# Reshaping a minibinder against D-aminoacyl-tRNA deacylase

The target is D-aminoacyl-tRNA deacylase from Akkermansia muciniphila, an enzyme that removes D-amino acids from mischarged tRNAs.

Target sequence: MRLVIQRVSKAAVHIGGVCAGAVGPGLLILAGIEEADTEEDVRWLANKAAAMRIFSDADGKMNLSVREVSGSVLVVSQFTLHASTRKGNRPSFIRAARPERAIPLYELFKKELASLLEGRVESGEFGADMQVSLINDGPVTIFMDSRKRE

The site is built around β-strands, including the stretch from M130 to N136 and a surface bearing R2, V4, Q6, T141 and F143. Neighboring loops contribute Q78, F79, L81, F93, D129 and K148.

Starting binder, 67 residues: GAARRIDLRFAPDGVIVSASVDDDNEADVESSDRDAERLMALWRDADGRLWALYQTRDGEMKEVRLS

Predicted complex (target, then binder):
């Protein structure tokens, strides 16, 4: 599972001209579900994203998490391609997860984040034509991959 | 400061099909099928430089400075 995380002063998602979700100070997370992903991958990334210290404290040092600043998170589903890790030195291409596999894991990701953030989670709609807007804050952009836990 | 707005359009399959910066032009940055590279993110750094994250057909990520 892969995340693209951007610290924002605000972000929103519109579907058919209607706001489906909006946040002020916090994070925009683009979440990509891959065919081999599990619930353990989802929980690991949700905890990592909620605990990551990328918000400034009173001294201007990035010592605070989105939880500690009471920030909000906007989650948007994104298509992603798997890098093959099963075939050693042979490059291969693994398709993104199909909706019937991806949707339950995406919903779990949102649910785990909401549990960690006291419900301060907004989202788009999986499979919708979405217009996403954001204003970077900082800026801070983080890429996470549950298959490269370093 | 000046607004540093980024706008992304996601198709129903979850692919970014267009992006614009500061409300100027949706054609500024687009997802490309050439070499199966796909736009995954667009952001500004602290100096105001525009960056893109692309995914290659092998699933690897690359960061490209656009400005």
């Amino acid at each position: 599972m892969r995340l693209v995380i951007q610290r924002v002063s605000k972000a929103a998602v519109h579907i058919g001209g209607v706001c489906a979700g909006a946040v002020g100070p916090g994070l925009l997370i683009l979440a990509g579900i891959e065919e081999a992903d599990t619930e353990e991958d989802v929980r690991w990334l949700a905890n990592k994203a909620a605990a990551m210290r990328i918000f400034s404290d009173a001294d201007g040092k990035m010592n605070l998490s989105v939880r500690e600043v009471s920030g909000s998170v906007l989650v948007v589903s994104q298509f992603t391609l798997h890098a093959s890790t099963r075939k050693g030195n042979r490059p291969s291409f693994i398709r993104a997860a199909r909706p019937e596999r991806a949707i339950p894991l995406y919903e779990l990701f949102k649910k785990e984040l909401a549990s960690l953030l006291e419900g301060r989670v907004e989202s788009g709609e999986f499979g919708a034509d979405m217009q996403v807007s954001l204003i970077n804050d900082g800026p801070v952009t983080i890429f996470m991959d549950s298959r490269k836990r370093e | 400061g000046a607004a540093r707005r980024i706008d992304l359009r996601f198709a129903p399959d979850g692919v970014i099909v267009s992006a614009s910066v500061d409300d100027d032009n949706e054609a500024d940055v687009e997802s490309s099928d050439r070499d199966a590279e796909r736009l995954m993110a667009l952001w500004r750094d602290a100096d105001g430089r525009l960056w893109a994250l692309y995914q290659t057909r092998d699933g690897e990520m690359k960061e490209v400075r656009l400005s």

Every structure here is modeled, and every verdict on binding is a computed prediction, not a measurement. Swaps are always in the binder, and each mutant is compared with the reference, the best design up to that point.

## A41R/G59Y

Binder A41 grazes target V4, and the backbone of G59 hydrogen-bonds to target R2. What happens when both small residues grow?

Prediction: Affinity is expected to fall sharply. The model finds no reliable binding pose, perhaps because one or both bulky side chains lack room.

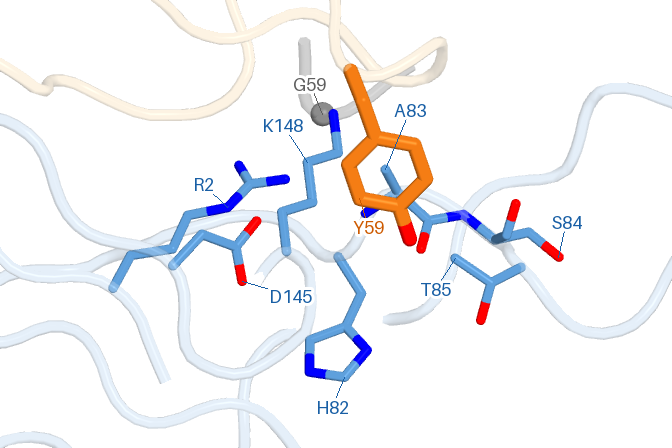
G59Y, overlaid on the reference pose near target R2, D145 and K148, with the old side chain gray, the new one orange and target residues blue. Only one of the repeated predictions is pictured each time, with dashes for its possible hydrogen bonds; the discussion ignores those that don't recur across predictions.

## I6V/F10I/L42Q/R57K

Binder I6 pairs backbones with target L134, while F10 nestles among target L30, V76, Q78, M130 and V132. L42 hydrogen-bonds through its backbone to target Q6, and R57 brushes target L81. How do these swaps fare?

Prediction: They are expected to reduce affinity greatly, and no convincing complex forms. Isoleucine may underfill the phenylalanine's greasy pocket, though the other swaps could contribute.

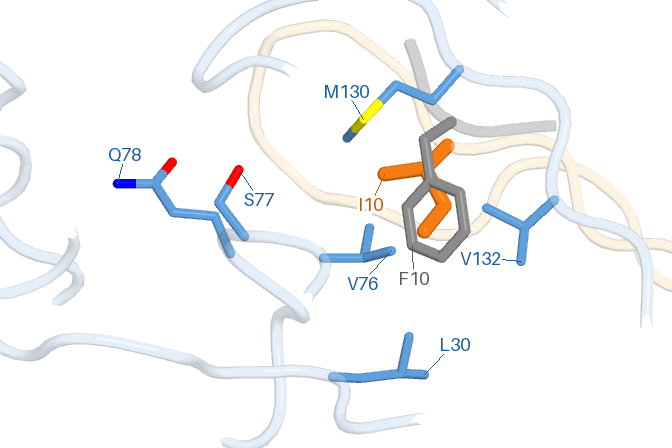
F10I amid target L30, V76, M130 and V132.

## L53E/R57K

Binder L53 rests against target F143, and R57 skims target L81. What do glutamate and lysine do here?

Prediction: A large loss of affinity is expected, with no dependable pose. R57K keeps its charge, so the likelier culprit is an acid placed against a nonpolar ring.

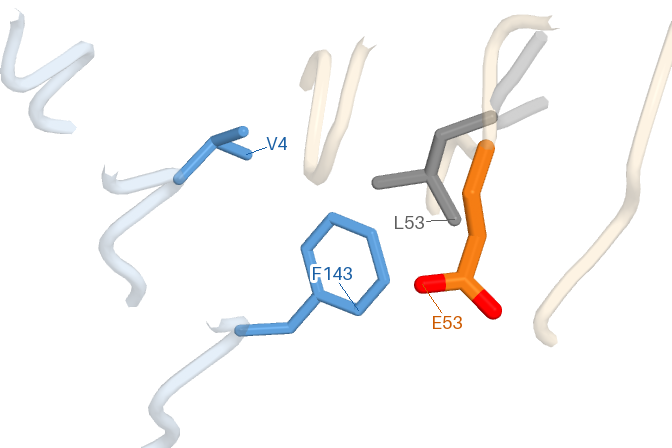
L53E, overlaid on the reference pose beside target V4 and F143.

## L39Y/L53K

Binder L39 makes glancing contact with target Q78, and L53 leans on target F143. What about an aromatic ring at one and a positive charge at the other?

Prediction: This pair is expected to reduce affinity steeply, leaving the pose uncertain. Position 53 may dislike charge of either sign, although neither charge is tested alone.

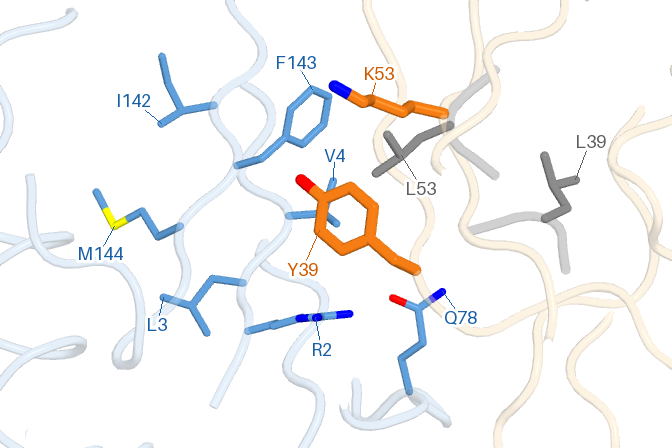
L39Y/L53K, overlaid on the reference pose near target V4, Q78 and F143.

## D13W/L39T

Binder D13, in a loop, just reaches target F79, and L39 just reaches target Q78. How does the interface respond to tryptophan and threonine?

Prediction: Much weaker binding is expected, and the model cannot place the binder reliably. Such faint original contacts don't explain the loss; the binder's own fold may suffer.

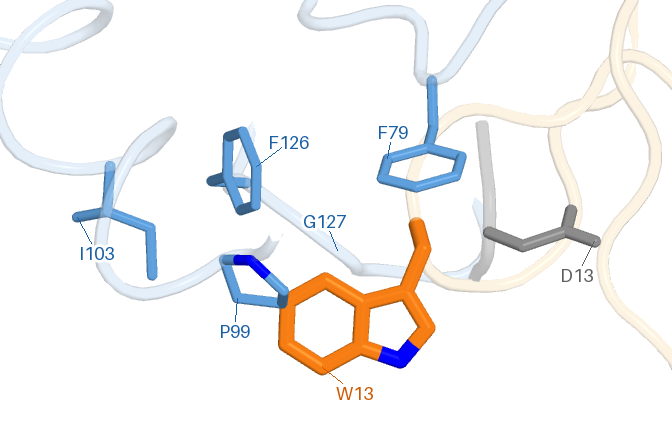
D13W near target F79, P99 and F126.

## V15R/N25V/A27I/Q55A

Binder V15 lies against target F79, and Q55 hydrogen-bonds with target T80 and the backbone of L81. N25 and A27 have no lasting target contact. What is the combined effect?

Prediction: The mutant is expected to enhance affinity, and it becomes the reference with all four swaps.

R15 keeps the contact with target F79, plausibly laying its long side chain along the ring. A55 gives up the glutamine's contacts, V25 and I27 make none, and binder M61 takes over from W43 and L53 against target F143. No single swap can claim the gain, but the Q55 hydrogen bonds appear dispensable.

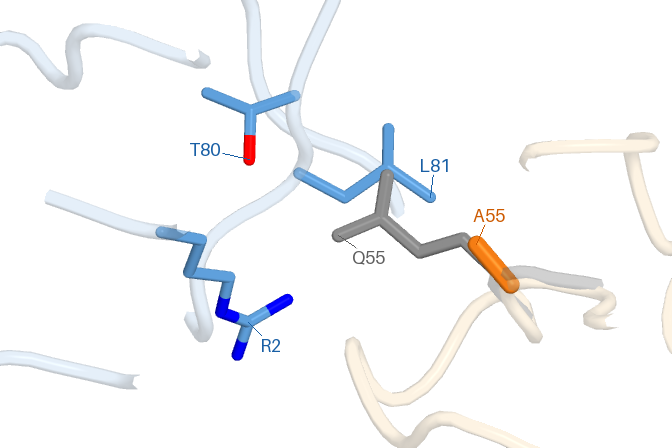
Q55A beside target R2, T80 and L81.

## L8R/W43H

Binder L8 pairs backbones with target V132, and W43 covers target T141. What follows if both become more polar?

Prediction: Affinity is expected to drop substantially. R8 keeps the pairing and adds a hydrogen bond to target Q6, and H43 still meets T141, but binder G14 and R15 lose target F79. The new bond may not repay the cost of putting a charge near the target's nonpolar L30 and L134.

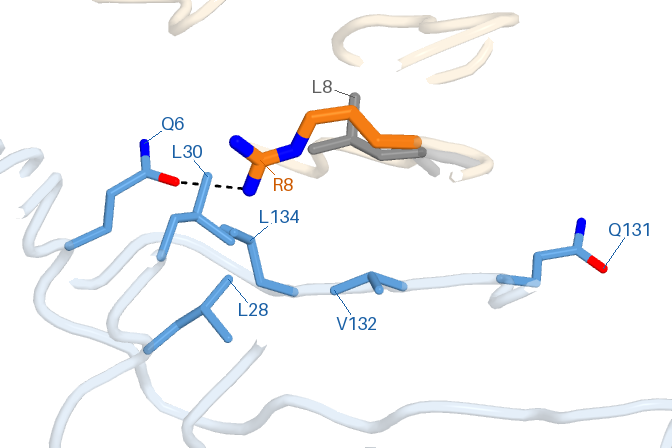
L8R among target Q6, L30, V132 and L134.

## D13L/L42T

Binder D13 grazes target F79, and the L42 backbone bonds to target Q6. How do leucine and threonine compare?

Prediction: These swaps are expected to reduce affinity. T42 keeps its bond and L13 gains a backbone bond to target G127, but binder R15 slips off target F79, and R44 off target N136. A rearranged loop may be partly responsible.

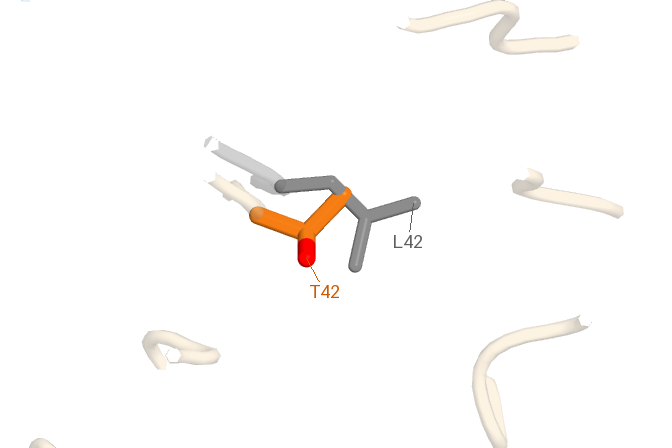
L42T, with no target residue close enough to draw.

## D7R/F10Q/L53P/A55V

Binder D7 brushes target V132 and S133, F10 fills the pocket by target L30 and V76, and L53 now only skims target V4. A55 has no regular partner. What comes of changing them together?

Prediction: A severe reduction in affinity is expected, with no credible pose. Glutamine brings polarity into a greasy pocket and proline tends to break strands, so either could be enough.

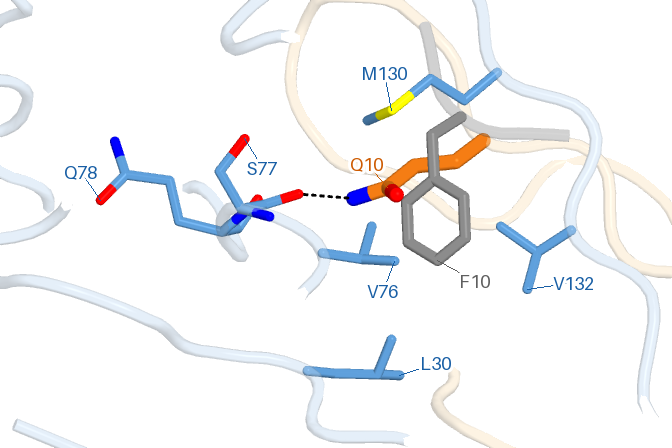
F10Q amid target L30, V76, M130 and V132.

## A2R/A36G

Binder A2 and A36 sit in loops with no consistent target contact. Does changing them matter?

Prediction: Affinity is expected to stay about the same, so the reference stands. The new arginine finds no partner and G36 only grazes target F93, suggesting tolerant positions.

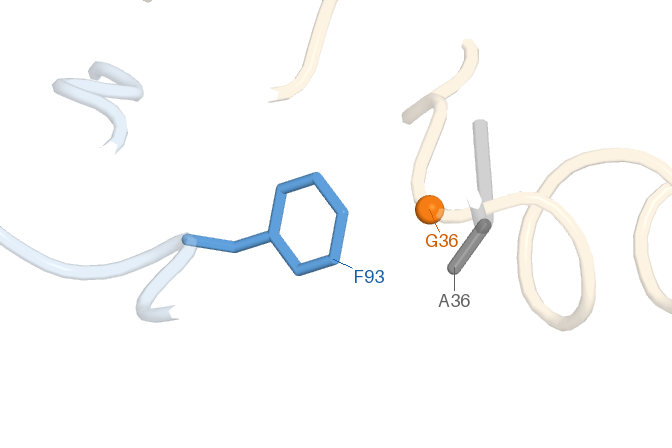
A36G near target F93.

## L8D/R44H

The backbones of binder L8 and R44 bond to target V132 and N136, respectively. What do aspartate and histidine bring?

Prediction: They are expected to reduce affinity drastically, and no trustworthy pose emerges. As with L8R, a charge at position 8 may suit its nonpolar surroundings poorly, and aspartate is also a weak strand former. The share due to R44H is unknown.

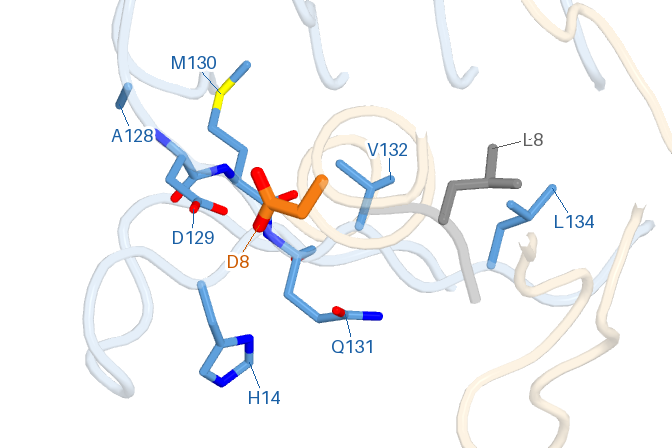
L8D, overlaid on the reference pose near target M130, V132 and L134.

## R9Y/P12L

Binder R9 forms a salt bridge with target D129 and lies along target Q131, while P12 also presses against D129. How do tyrosine and leucine perform?

Prediction: Far lower affinity is expected, without a settled pose. Tyrosine cannot make the salt bridge, and losing proline may loosen the loop.

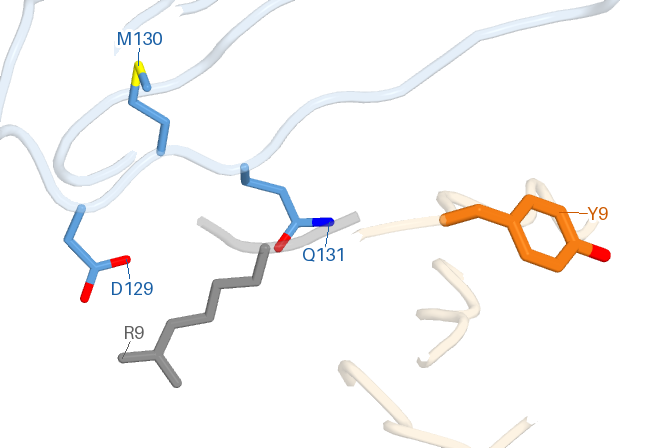
R9Y, overlaid on the reference pose beside target D129, M130 and Q131.

## R15V/I16M

Binder R15 rests on target F79, and I16 skims target Q78. What if valine returns, with methionine next door?

Prediction: The mutant is expected to reduce affinity. V15 only brushes target F79, T80 and H82, and M16 touches Q78 and T80 lightly. Binder R38 and M40 gain contact with T80, but apparently too little to compensate.

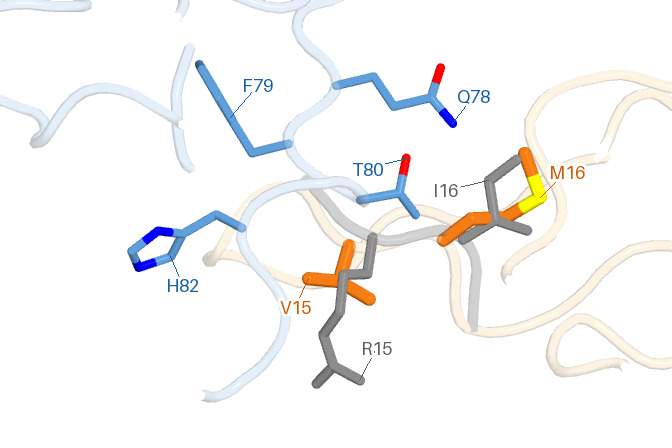
R15V/I16M near target Q78, F79, T80 and H82.

## R9M/E60P

Binder R9 and E60 form salt bridges with target D129 and K148, respectively. What happens with neutral residues?

Prediction: Weaker binding is expected. M9 still lies along target Q131, but both bridges vanish, as does the bond from binder G59 to target R2. The charge pairs probably help, though proline may also distort its strand.

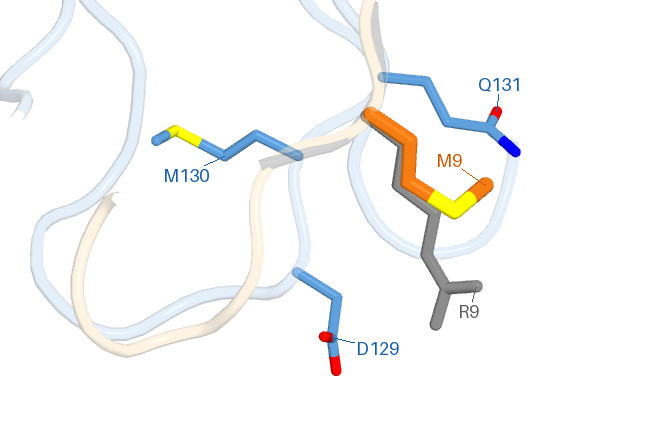
R9M beside target D129, M130 and Q131.

## A36G/R38F

Neither binder A36 nor R38 holds a steady target contact in the reference. What do glycine and phenylalanine change?

Prediction: The pair is expected to enhance affinity, and both swaps enter the reference.

F38 settles against target F79 and L81, a nonpolar patch well suited to an aromatic ring, while G36 stays clear. Since A36G made little difference alongside A2R, R38F is the likelier source of the gain, though it is never tested alone.

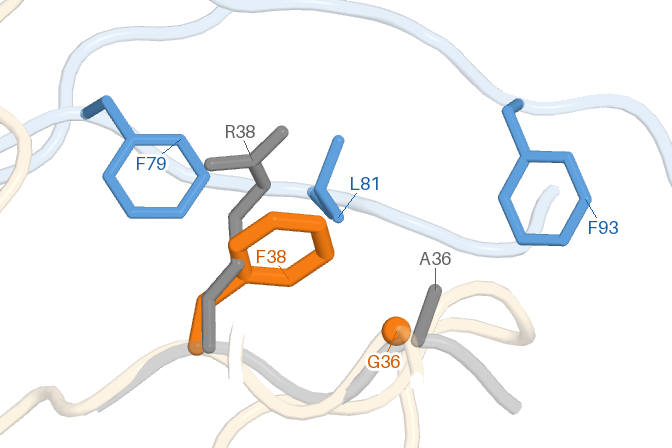
A36G/R38F near target F79, L81 and F93.

## P12A/R15V

Binder P12 sits against target D129, and R15 against target F79. How does the loop do with alanine and valine?

Prediction: A loss of affinity is expected. The backbones of binder A12 and D13 now bond to target T80, D13 forms a salt bridge with target R86, and V15 meets both F79 and R86. These contacts don't explain the loss, but they suggest a shifted loop whose earlier shape may have fitted better.

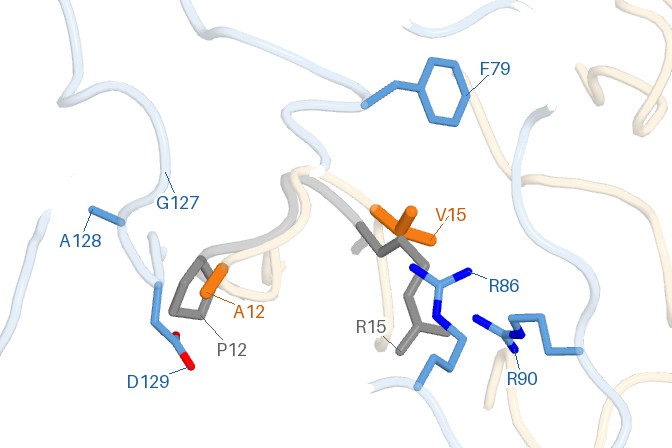
P12A/R15V near target F79, R86 and D129.

## S32A/E37L

Binder S32 lies in a helix and E37 in a strand, neither in sustained contact with the target. What do less polar residues do here?

Prediction: They are expected to enhance affinity, and this mutant becomes the reference.

Neither new residue engages the target. Binder A41 gains contact with target Q6, while R15 leaves target F79, and M40 and R44 lose their backbone bonds to target Q78 and N136. The contacts don't account for the gain; a steadier binder fold is one possibility, since alanine favors helices.

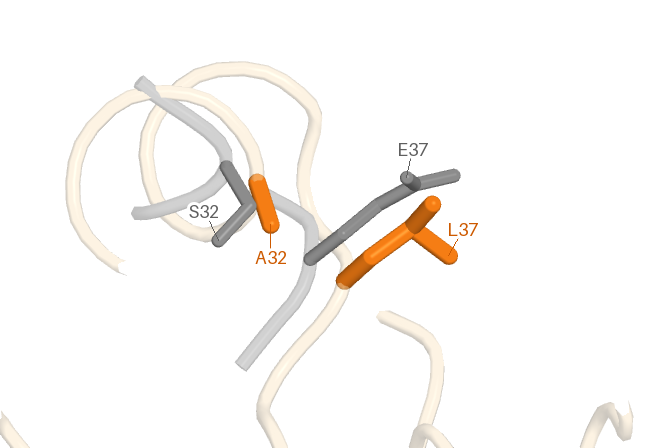
S32A/E37L, with no target residue close enough to draw.

## The resulting design

The best design carries V15R/N25V/A27I/S32A/A36G/E37L/R38F/Q55A. It has a confidently modeled interface and is predicted to bind far more strongly than the starting binder.

Final sequence: GAARRIDLRFAPDGRIVSASVDDDVEIDVESADRDGLFLMALWRDADGRLWALYATRDGEMKEVRLS

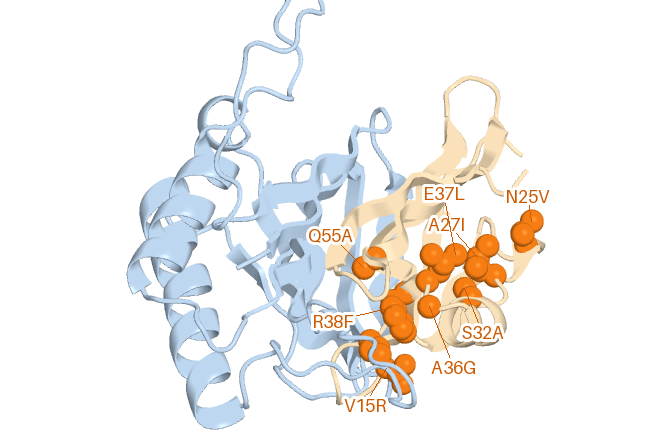
The whole final complex, with the target pale blue, the binder pale orange and side chains that differ from the start as orange spheres.

## What this target wants

The predictions favor a binder strand that pairs with the target's M130 to L134 stretch, through binder I6, L8 and F10. They favor nonpolar side chains at these positions, notably phenylalanine at 10 for the pocket lined by target L30, V76, M130 and V132. Binder R9 and E60 supply charges opposite to target D129 and K148.

Along the target's F79 loop, the favored binder has proline at 12, a G14 backbone bond to F79, arginine at 15 and an aromatic ring at 38. In the final model, R15 and F38 both meet target L81, and F38 also reaches target F93. Across the target's sheet, hydrophobic binder residues W43, L53 and M61 cover target T141, V4 and F143, respectively, while small A41 and G59 sit close to target Q6 and R2.

Because swaps always come in groups, each preference is an inference. Still, the predictions argue against charge at binder positions 8 and 53, smaller or polar residues at 10, proline in the contacting strands, bulk at 41 and 59 together, and giving up the salt bridges of R9 and E60.